Substitutions in a minibinder designed against a Lujinxingiaceae acyl-CoA thioesterase

The starting design was a 67-residue minibinder that lay along a β-strand of its target, an acyl-CoA thioesterase from Lujinxingiaceae. All structures and effects on binding described here were computed, and none was measured.

Target sequence: MNKNSPFQIEITVRGYELDAFNHVNHAVYLQYFEHARWMAFKELGLDALSEAGLAFVVRRAAVDYFEPARLFDELYVRLWIERAGTTSLTFGQDLVRKNDQQVLALAEIVAVCIGANGRPHPLPQQWKQAS

Starting design: MRFEELDAPEWMLKAARRILRRHPSDDPGARAVVRRARNDASLEMYDLYVAYPDGRERRVGVVFRFN

Modelled complex:
Amino acid sequence: MNKNSPFQIEITVRGYELDAFNHVNHAVYLQYFEHARWMAFKELGLDALSEAGLAFVVRRAAVDYFEPARLFDELYVRLWIERAGTTSLTFGQDLVRKNDQQVLALAEIVAVCIGANGRPHPLPQQWKQAS
Amino acid sequence: MRFEELDAPEWMLKAARRILRRHPSDDPGARAVVRRARNDASLEMYDLYVAYPDGRERRVGVVFRFN
């Protein structure tokens, strides 16, 4: 998957996600991004990672905040692979409001494949070809 | 903004500069501000702002890593 053909999910903003100013908390944006990665993991058939004792963990991220999300906004959370290394994937993600197509946030997220011993492990082959 | 004086990894400085360039301001007195958001040995986190002469600040991004 790439930016021209991203994986995506839809989320409708919920009341408990708002701060005192009726904007979605920026920490919740990270949760939306994480949920999209979990859904991609499930849908793209990465069950073998879990059964092999492998996991992805976020090592670092950079997030650009453009506009607030508000109650009942319908959002696309999009996900693509920017780069694949030996043990790491760099995800691109954004958050887009459905009704006006406004990009609300943009993220670059580096995740590392971790083995059962807690150390970096080579990416499964299917991820090396996804970039 | 003087990023080279921050005690931060080069990739964090590069990411912060890239984000801040996407938030230009028409106000000639506006400046970029980088603040350490966490003081936790396991997590380095910096919030990124555009600050205005009247004292307002707009948060425009975040960069972080787990150690």

The binder's third strand paired with the target's strand through backbone hydrogen bonds, joining binder Val60, Val62, Phe64 and Phe66 to target Tyr65, Val63, Ala61 and Arg59, respectively. Side chains reinforced this pairing: binder Arg59 lay against target His26 and Tyr65, Val62 against Val63 and Tyr65, Phe64 against Leu30 and Ala61, and Phe66 against Val58.

The binder's first helix also reached the target. Its Trp11 rested on target Arg60 and its Ile19 on Ala62 and Asp64, while its Arg18 and Arg22 formed salt bridges with Glu108 and Asp64, respectively. In the following loop, binder His23 hydrogen-bonded to target Asp64 and touched Phe66.

Each mutant was built on and compared with the template, meaning the most favorable design up to that point. Substitutions always refer to the binder.

1. The mutant combining R18M, R22H and V60A was predicted to diminish binding. In the first helix, Met18 gave up the salt bridge to target Glu108 and found no lasting contact. His22 met target Asp64 and Phe66, but offered Asp64 a hydrogen bond in place of a salt bridge. Ala60 kept the strand's backbone bond to target Tyr65. Lost charge pairing was a plausible cause, although the smaller side chain at 60 could also have contributed.

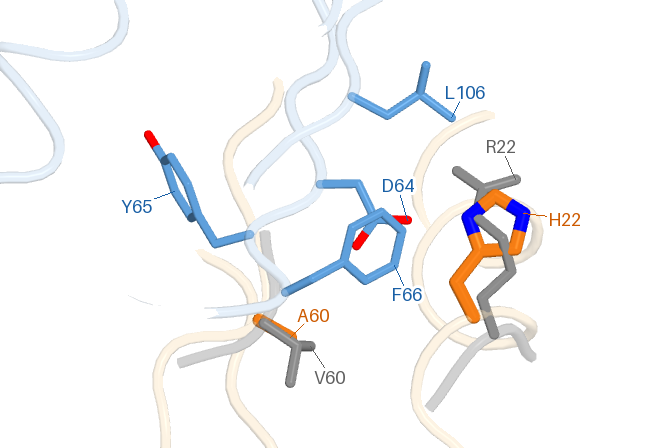
R22H and V60A near target Asp64, Tyr65, Phe66 and Leu106, with old side chains in gray, new ones in orange and target residues in blue, as in all close-ups. Dashes in these pictures mark polar contacts in a single prediction; the text goes by what most predictions agree on, which may be fewer bonds.

2. I19N underperformed in silico by a wide margin. Ile19 had extended from the first helix to target Ala62 and Asp64, whereas the mutant could not be placed reliably on the target. Asparagine is costly to bury unless its amide finds partners, which suggested that this position needed a nonpolar side chain.

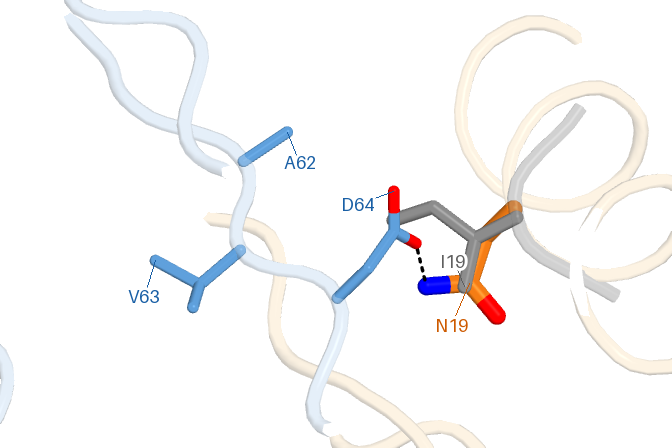
I19N beside target Ala62, Val63 and Asp64.

3. V60N, in the third strand, was computed to be strongly unfavorable, and the binding mode became uncertain. Val60 had bonded to target Tyr65 through its backbone, which asparagine could in principle also do. However, β-branched residues favor strand geometry far more than asparagine does, so the substitution may have unsettled the strand itself.

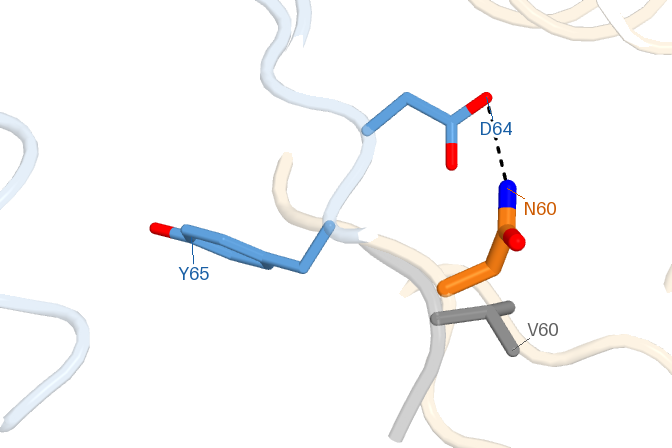
V60N with target Asp64 and Tyr65.

4. Together, A15W, V60N and F64V were predicted to diminish binding sharply. No dependable model of the complex emerged. Ala15, in the first helix, had only grazed target Ala62 and may have left little room for tryptophan, while valine at strand position 64 offered less surface than phenylalanine for target Leu30 and Ala61. Since V60N had been very unfavorable alone, the other two substitutions could not be judged.

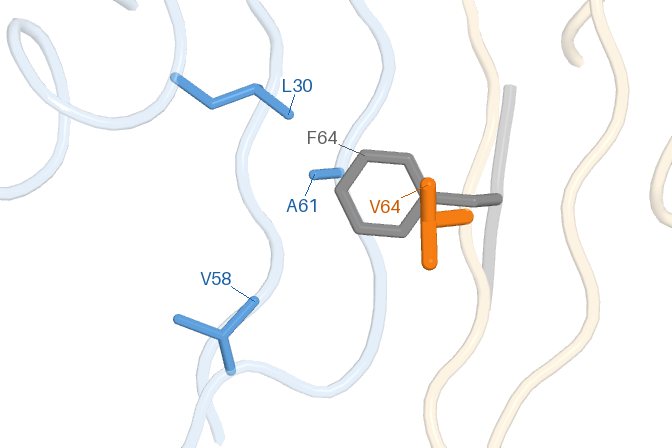
F64V with target Leu30, Val58 and Ala61.

5. The V63S mutant underperformed the template in silico. Like the valine it replaced in the third strand, Ser63 touched target Ala62, and it added a hydrogen bond to the backbone of Ala61. Elsewhere, binder Trp11 lost contact with target Arg60, and binder Ile19 with Ala62. The valine may have helped seat the first helix, a role for which the new hydrogen bond apparently did not compensate.

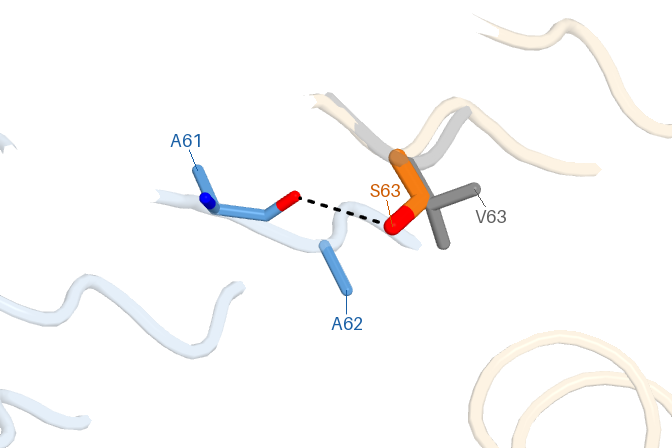
V63S next to target Ala61 and Ala62.

6. For V33F, a large drop in binding was predicted. Val33 lay in the first strand without any persistent contact with the target, yet the mutant's position in the complex was poorly defined. Interface contacts did not explain this result; the larger ring may have disturbed the binder's own fold.

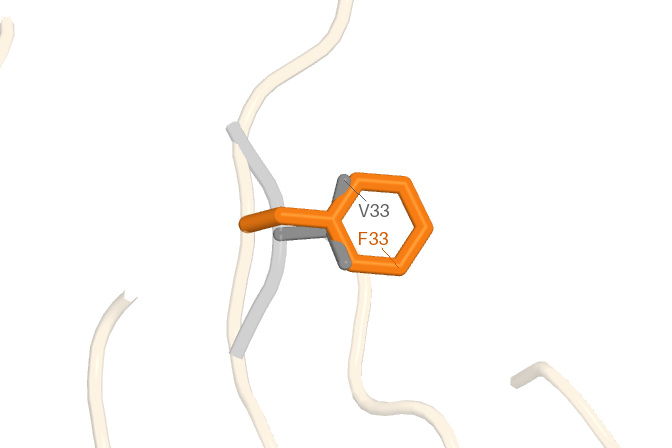
V33F, with no target residue near enough to be drawn.

7. The combination of I19E, V60T and R65W was computed to be highly unfavorable. It yielded no trustworthy arrangement of the two chains. In the third strand, Trp65 removed an arginine that had lain against target Arg60 and near the like charge of Arg59, and Thr60 made a nonpolar site more polar. In the helix, Glu19 put a negative charge where isoleucine had touched target Asp64. Repulsion there was a reasonable suspect, but was not tested separately.

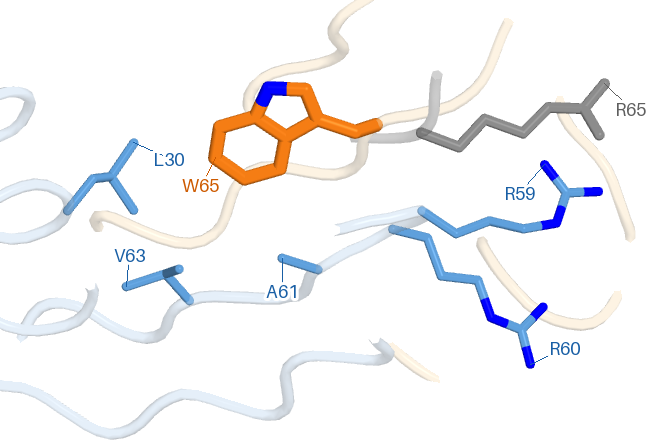
R65W, overlaid on the template's pose, with target Leu30, Arg59, Arg60, Ala61 and Val63.

8. A mutant carrying W11E, F64E and R65L fell far short of the template in silico and could not be docked with confidence. It lacked the helix tryptophan and strand arginine that had both touched target Arg60. It also placed a carboxylate where Phe64 had covered target Leu30 and Ala61. Burying a charge on that nonpolar patch would be expected to be costly, though the three effects could not be separated.

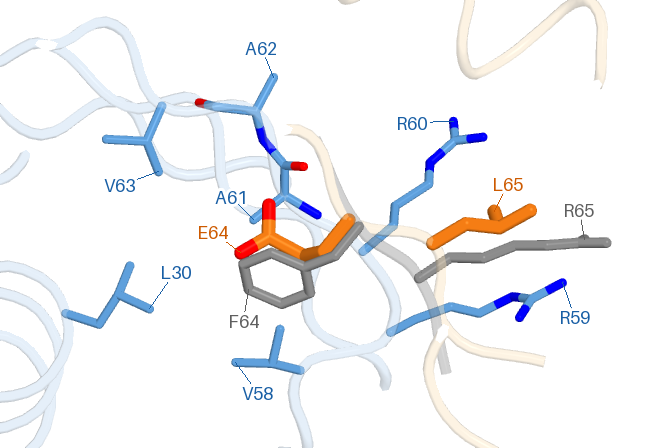
F64E and R65L, overlaid on the template's pose, with target Leu30, Val58, Arg59, Arg60, Ala61, Ala62 and Val63.

9. V60I was predicted to boost binding. Ile60 made the same backbone hydrogen bond to target Tyr65 as valine had, so its own contacts did not explain the gain. Isoleucine retains β-branching and adds a little nonpolar bulk, which may have steadied the third strand. This mutant became the template. In its model, binder Arg22 also reached target Phe66 and Leu106, and Ile19 touched Asp64 but no longer Ala62.

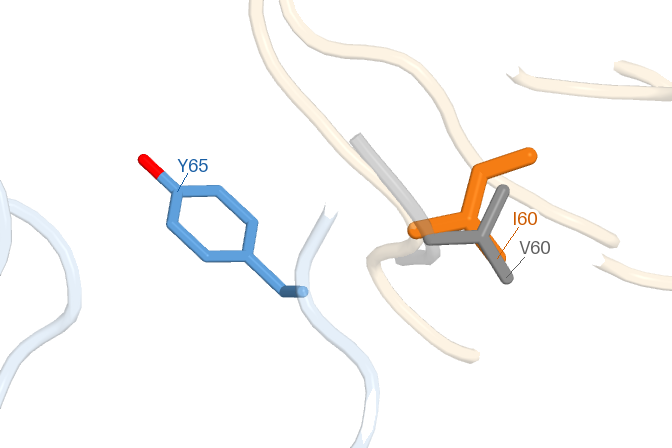
V60I beside target Tyr65.

10. Introducing I19M, R22F and F66N was computed to be very unfavorable, with no reliable placement of the binder. In the helix, Met19 kept a nonpolar side chain near target Asp64, but Phe22 could not reproduce the arginine's salt bridge to that residue. In the third strand, Asn66 removed the ring that had rested on target Val58. Either loss could have mattered.

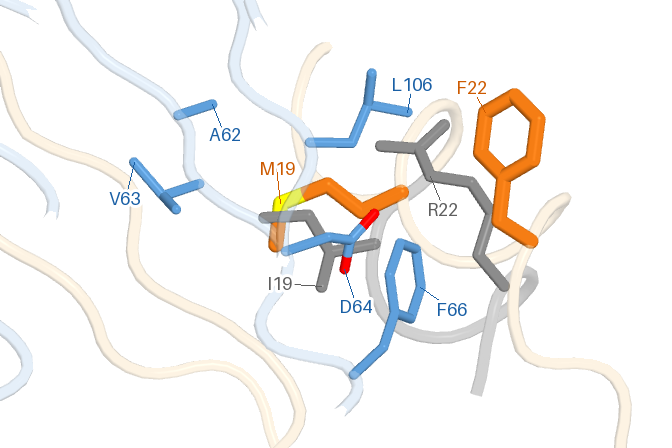
R22F and I19M with target Ala62, Val63, Asp64, Phe66 and Leu106.

11. W11D was predicted to diminish binding greatly. Trp11 had reached from the first helix to target Arg60, but Asp11 made no stable contact with the target despite its complementary charge. Aspartate was probably too short to span the gap, and it is also a poor helix former.

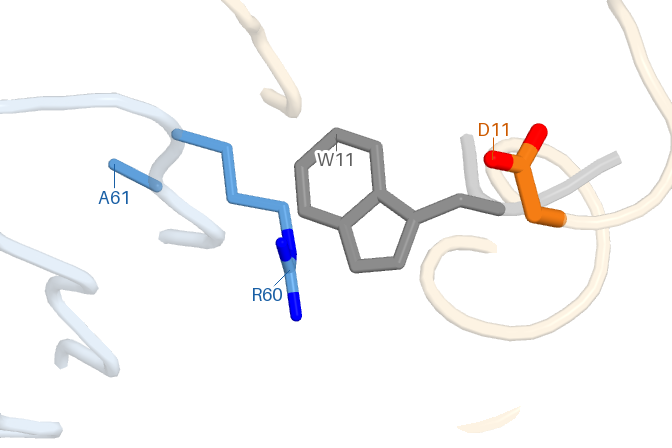
W11D with target Arg60 and Ala61.

12. W11E left predicted binding essentially unchanged. Glu11, one methylene longer than aspartate, preserved the contact with target Arg60 and formed a salt bridge to it. This suggested that reach mattered at position 11 more than aromatic character, and that F64E or R65L had been the likelier problem in mutant 8. The template retained Trp11.

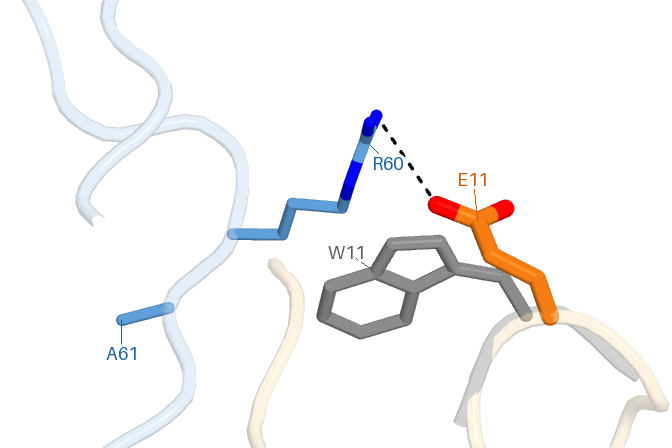
W11E with target Arg60 and Ala61.

13. With I19H, the binder underperformed markedly in silico. His19 kept the isoleucine's contact with target Asp64, hydrogen-bonded to it and also touched Val63, so the contacts alone did not account for the decline. As with asparagine, the cost of confining a polar group between the helix and the target may have been responsible.

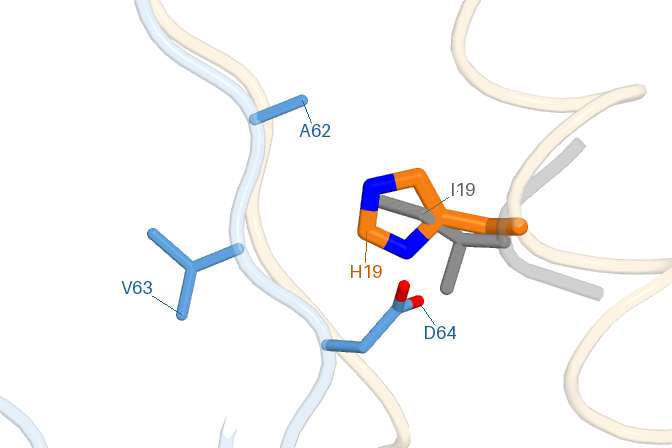
I19H with target Ala62, Val63 and Asp64.

14. I19M was computed to be about neutral. Met19 lay against target Ala62 as well as Asp64, while binder Arg22 lost its contact with target Leu106. Tolerance of methionine supported a nonpolar preference at this helix position, and pointed to R22F, F66N or both as the main liability in mutant 10. Ile19 remained in the template.

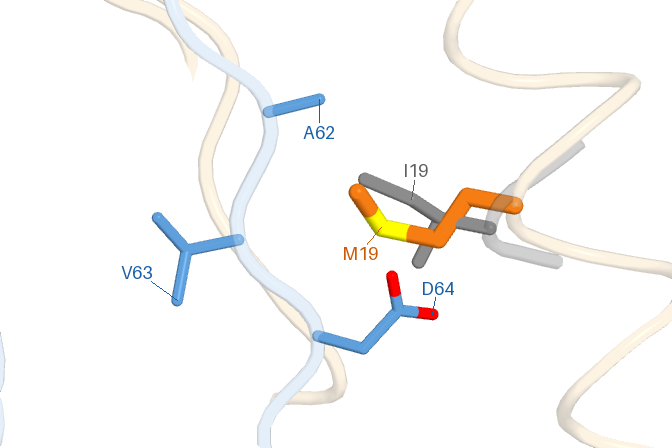
I19M with target Ala62, Val63 and Asp64.

15. I60Y was predicted to diminish binding severely. The backbone bond from the third strand to target Tyr65 could no longer be assessed, because the modelled complex was too uncertain. Taken with V60N and V60I, the result implied that position 60 suited a compact, branched aliphatic side chain, and that more bulk was not useful in itself.

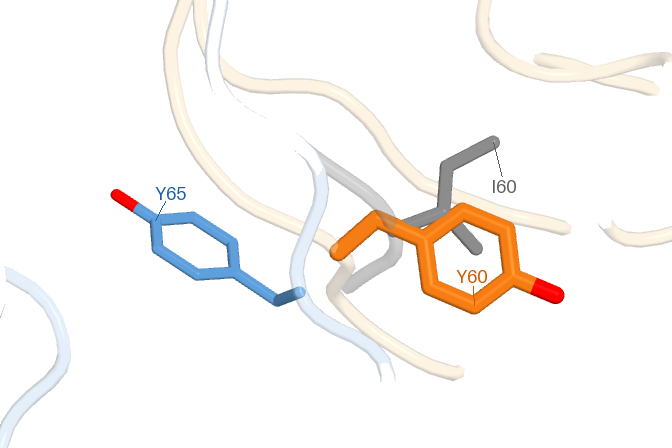
I60Y, overlaid on the template's pose, beside target Tyr65.

16. The triple mutant R18H, I19Y and G61V performed far below the template in silico and had no well-defined binding mode. In the helix, His18 replaced the salt-bridge partner of target Glu108, and Tyr19 brought a large ring to the site by Asp64. Gly61, in the third strand, had only brushed target Val63, Asp64 and Tyr65, and may have left no space for valine. Crowding was plausible but could not be assigned to one substitution.

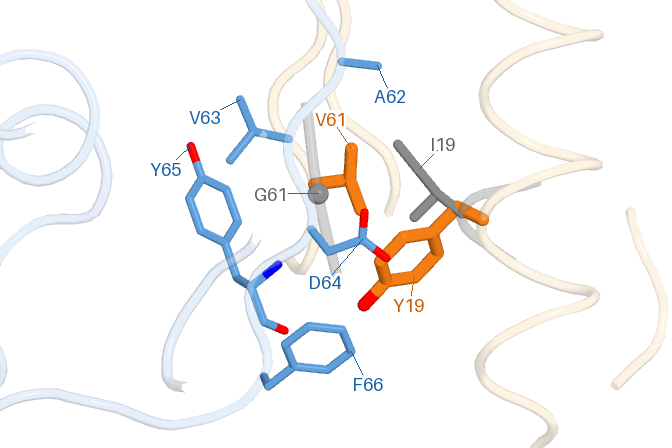
I19Y and G61V, overlaid on the template's pose, with target Ala62, Val63, Asp64, Tyr65 and Phe66.

17. The set A15E, S42H and N67H was computed to be favorable. In the first helix, Glu15 settled against target Ala62, which alanine had scarcely reached, although it came near the like charge of Glu108. Loop positions 42 and 67 had no lasting target contact before or after substitution. The closer fit at 15 may have outweighed the repulsion, but indirect effects of the histidines could not be excluded. All three substitutions passed into the template.

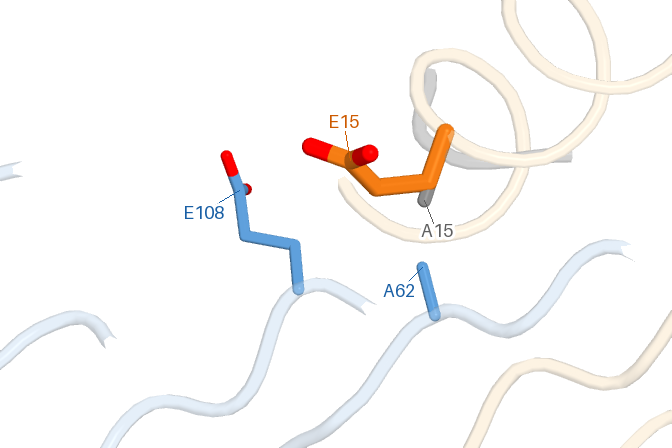
A15E with target Ala62 and Glu108.

18. Combining I19S, R22W and H23W was predicted to diminish binding steeply. In the helix, Ser19 exchanged the isoleucine's nonpolar contact with target Asp64 for a hydrogen bond. Trp22 still touched target Phe66 and Leu106, but had a hydrogen bond to Asp64 in place of the salt bridge. In the loop, Trp23 kept contact with Phe66 and lost Asp64. Binder Arg58 gained a hydrogen bond to the backbone of target Phe66. The new bonds apparently could not replace the original mix of nonpolar cover and charge pairing around Asp64.

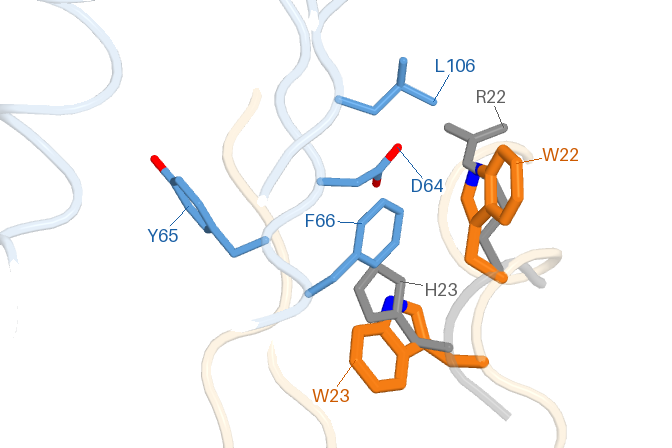
R22W and H23W with target Asp64, Tyr65, Phe66 and Leu106.

The best design overall was mutant 17, which carried A15E, S42H, V60I and N67H. It far outperformed the starting design in silico, and its interface was predicted with confidence.

Final design: MRFEELDAPEWMLKEARRILRRHPSDDPGARAVVRRARNDAHLEMYDLYVAYPDGRERRIGVVFRFH

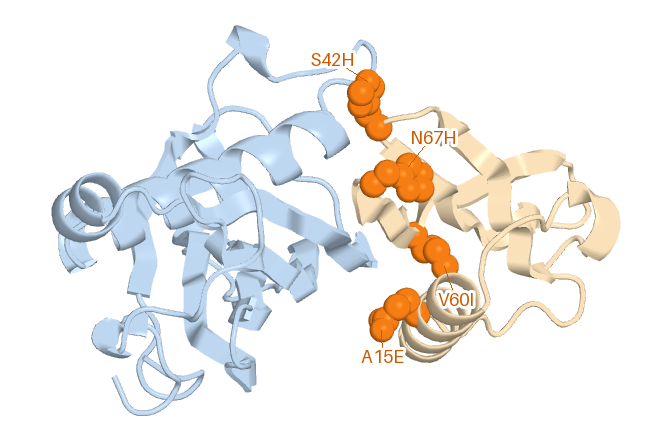
The whole final complex, with the target in pale blue, the binder in pale orange and side chains that differ from the start as orange spheres.

Overall, the predictions favored a binder that paired its strand with target residues Arg59 to Tyr65 through backbone bonds from positions 60, 62, 64 and 66. Isoleucine was the best residue tried at 60, and valine was preferred to serine at 63. The final design also kept Arg59, Val62, Phe64 and Phe66 against target His26, Tyr65, Val63, Ala61 and Val58, though none of these binder residues was varied alone.

Around target Asp64, the predictions favored isoleucine or methionine at binder position 19, flanked by the Arg22 salt bridge and the His23 hydrogen bond; support for the latter pair came only from combined substitutions. Glutamate was accommodated at 15, against target Ala62. Position 11 did better with tryptophan or glutamate, both able to reach target Arg60, than with aspartate, although neither Trp11 nor Arg18 was among the final design's steady contacts.

The predictions argued against polar residues at 19, asparagine or tyrosine at 60, and phenylalanine at 33, away from the interface. They also cautioned against trading a well-fitting nonpolar side chain for an extra hydrogen bond, an exchange that was computed to be unfavorable at both 19 and 63.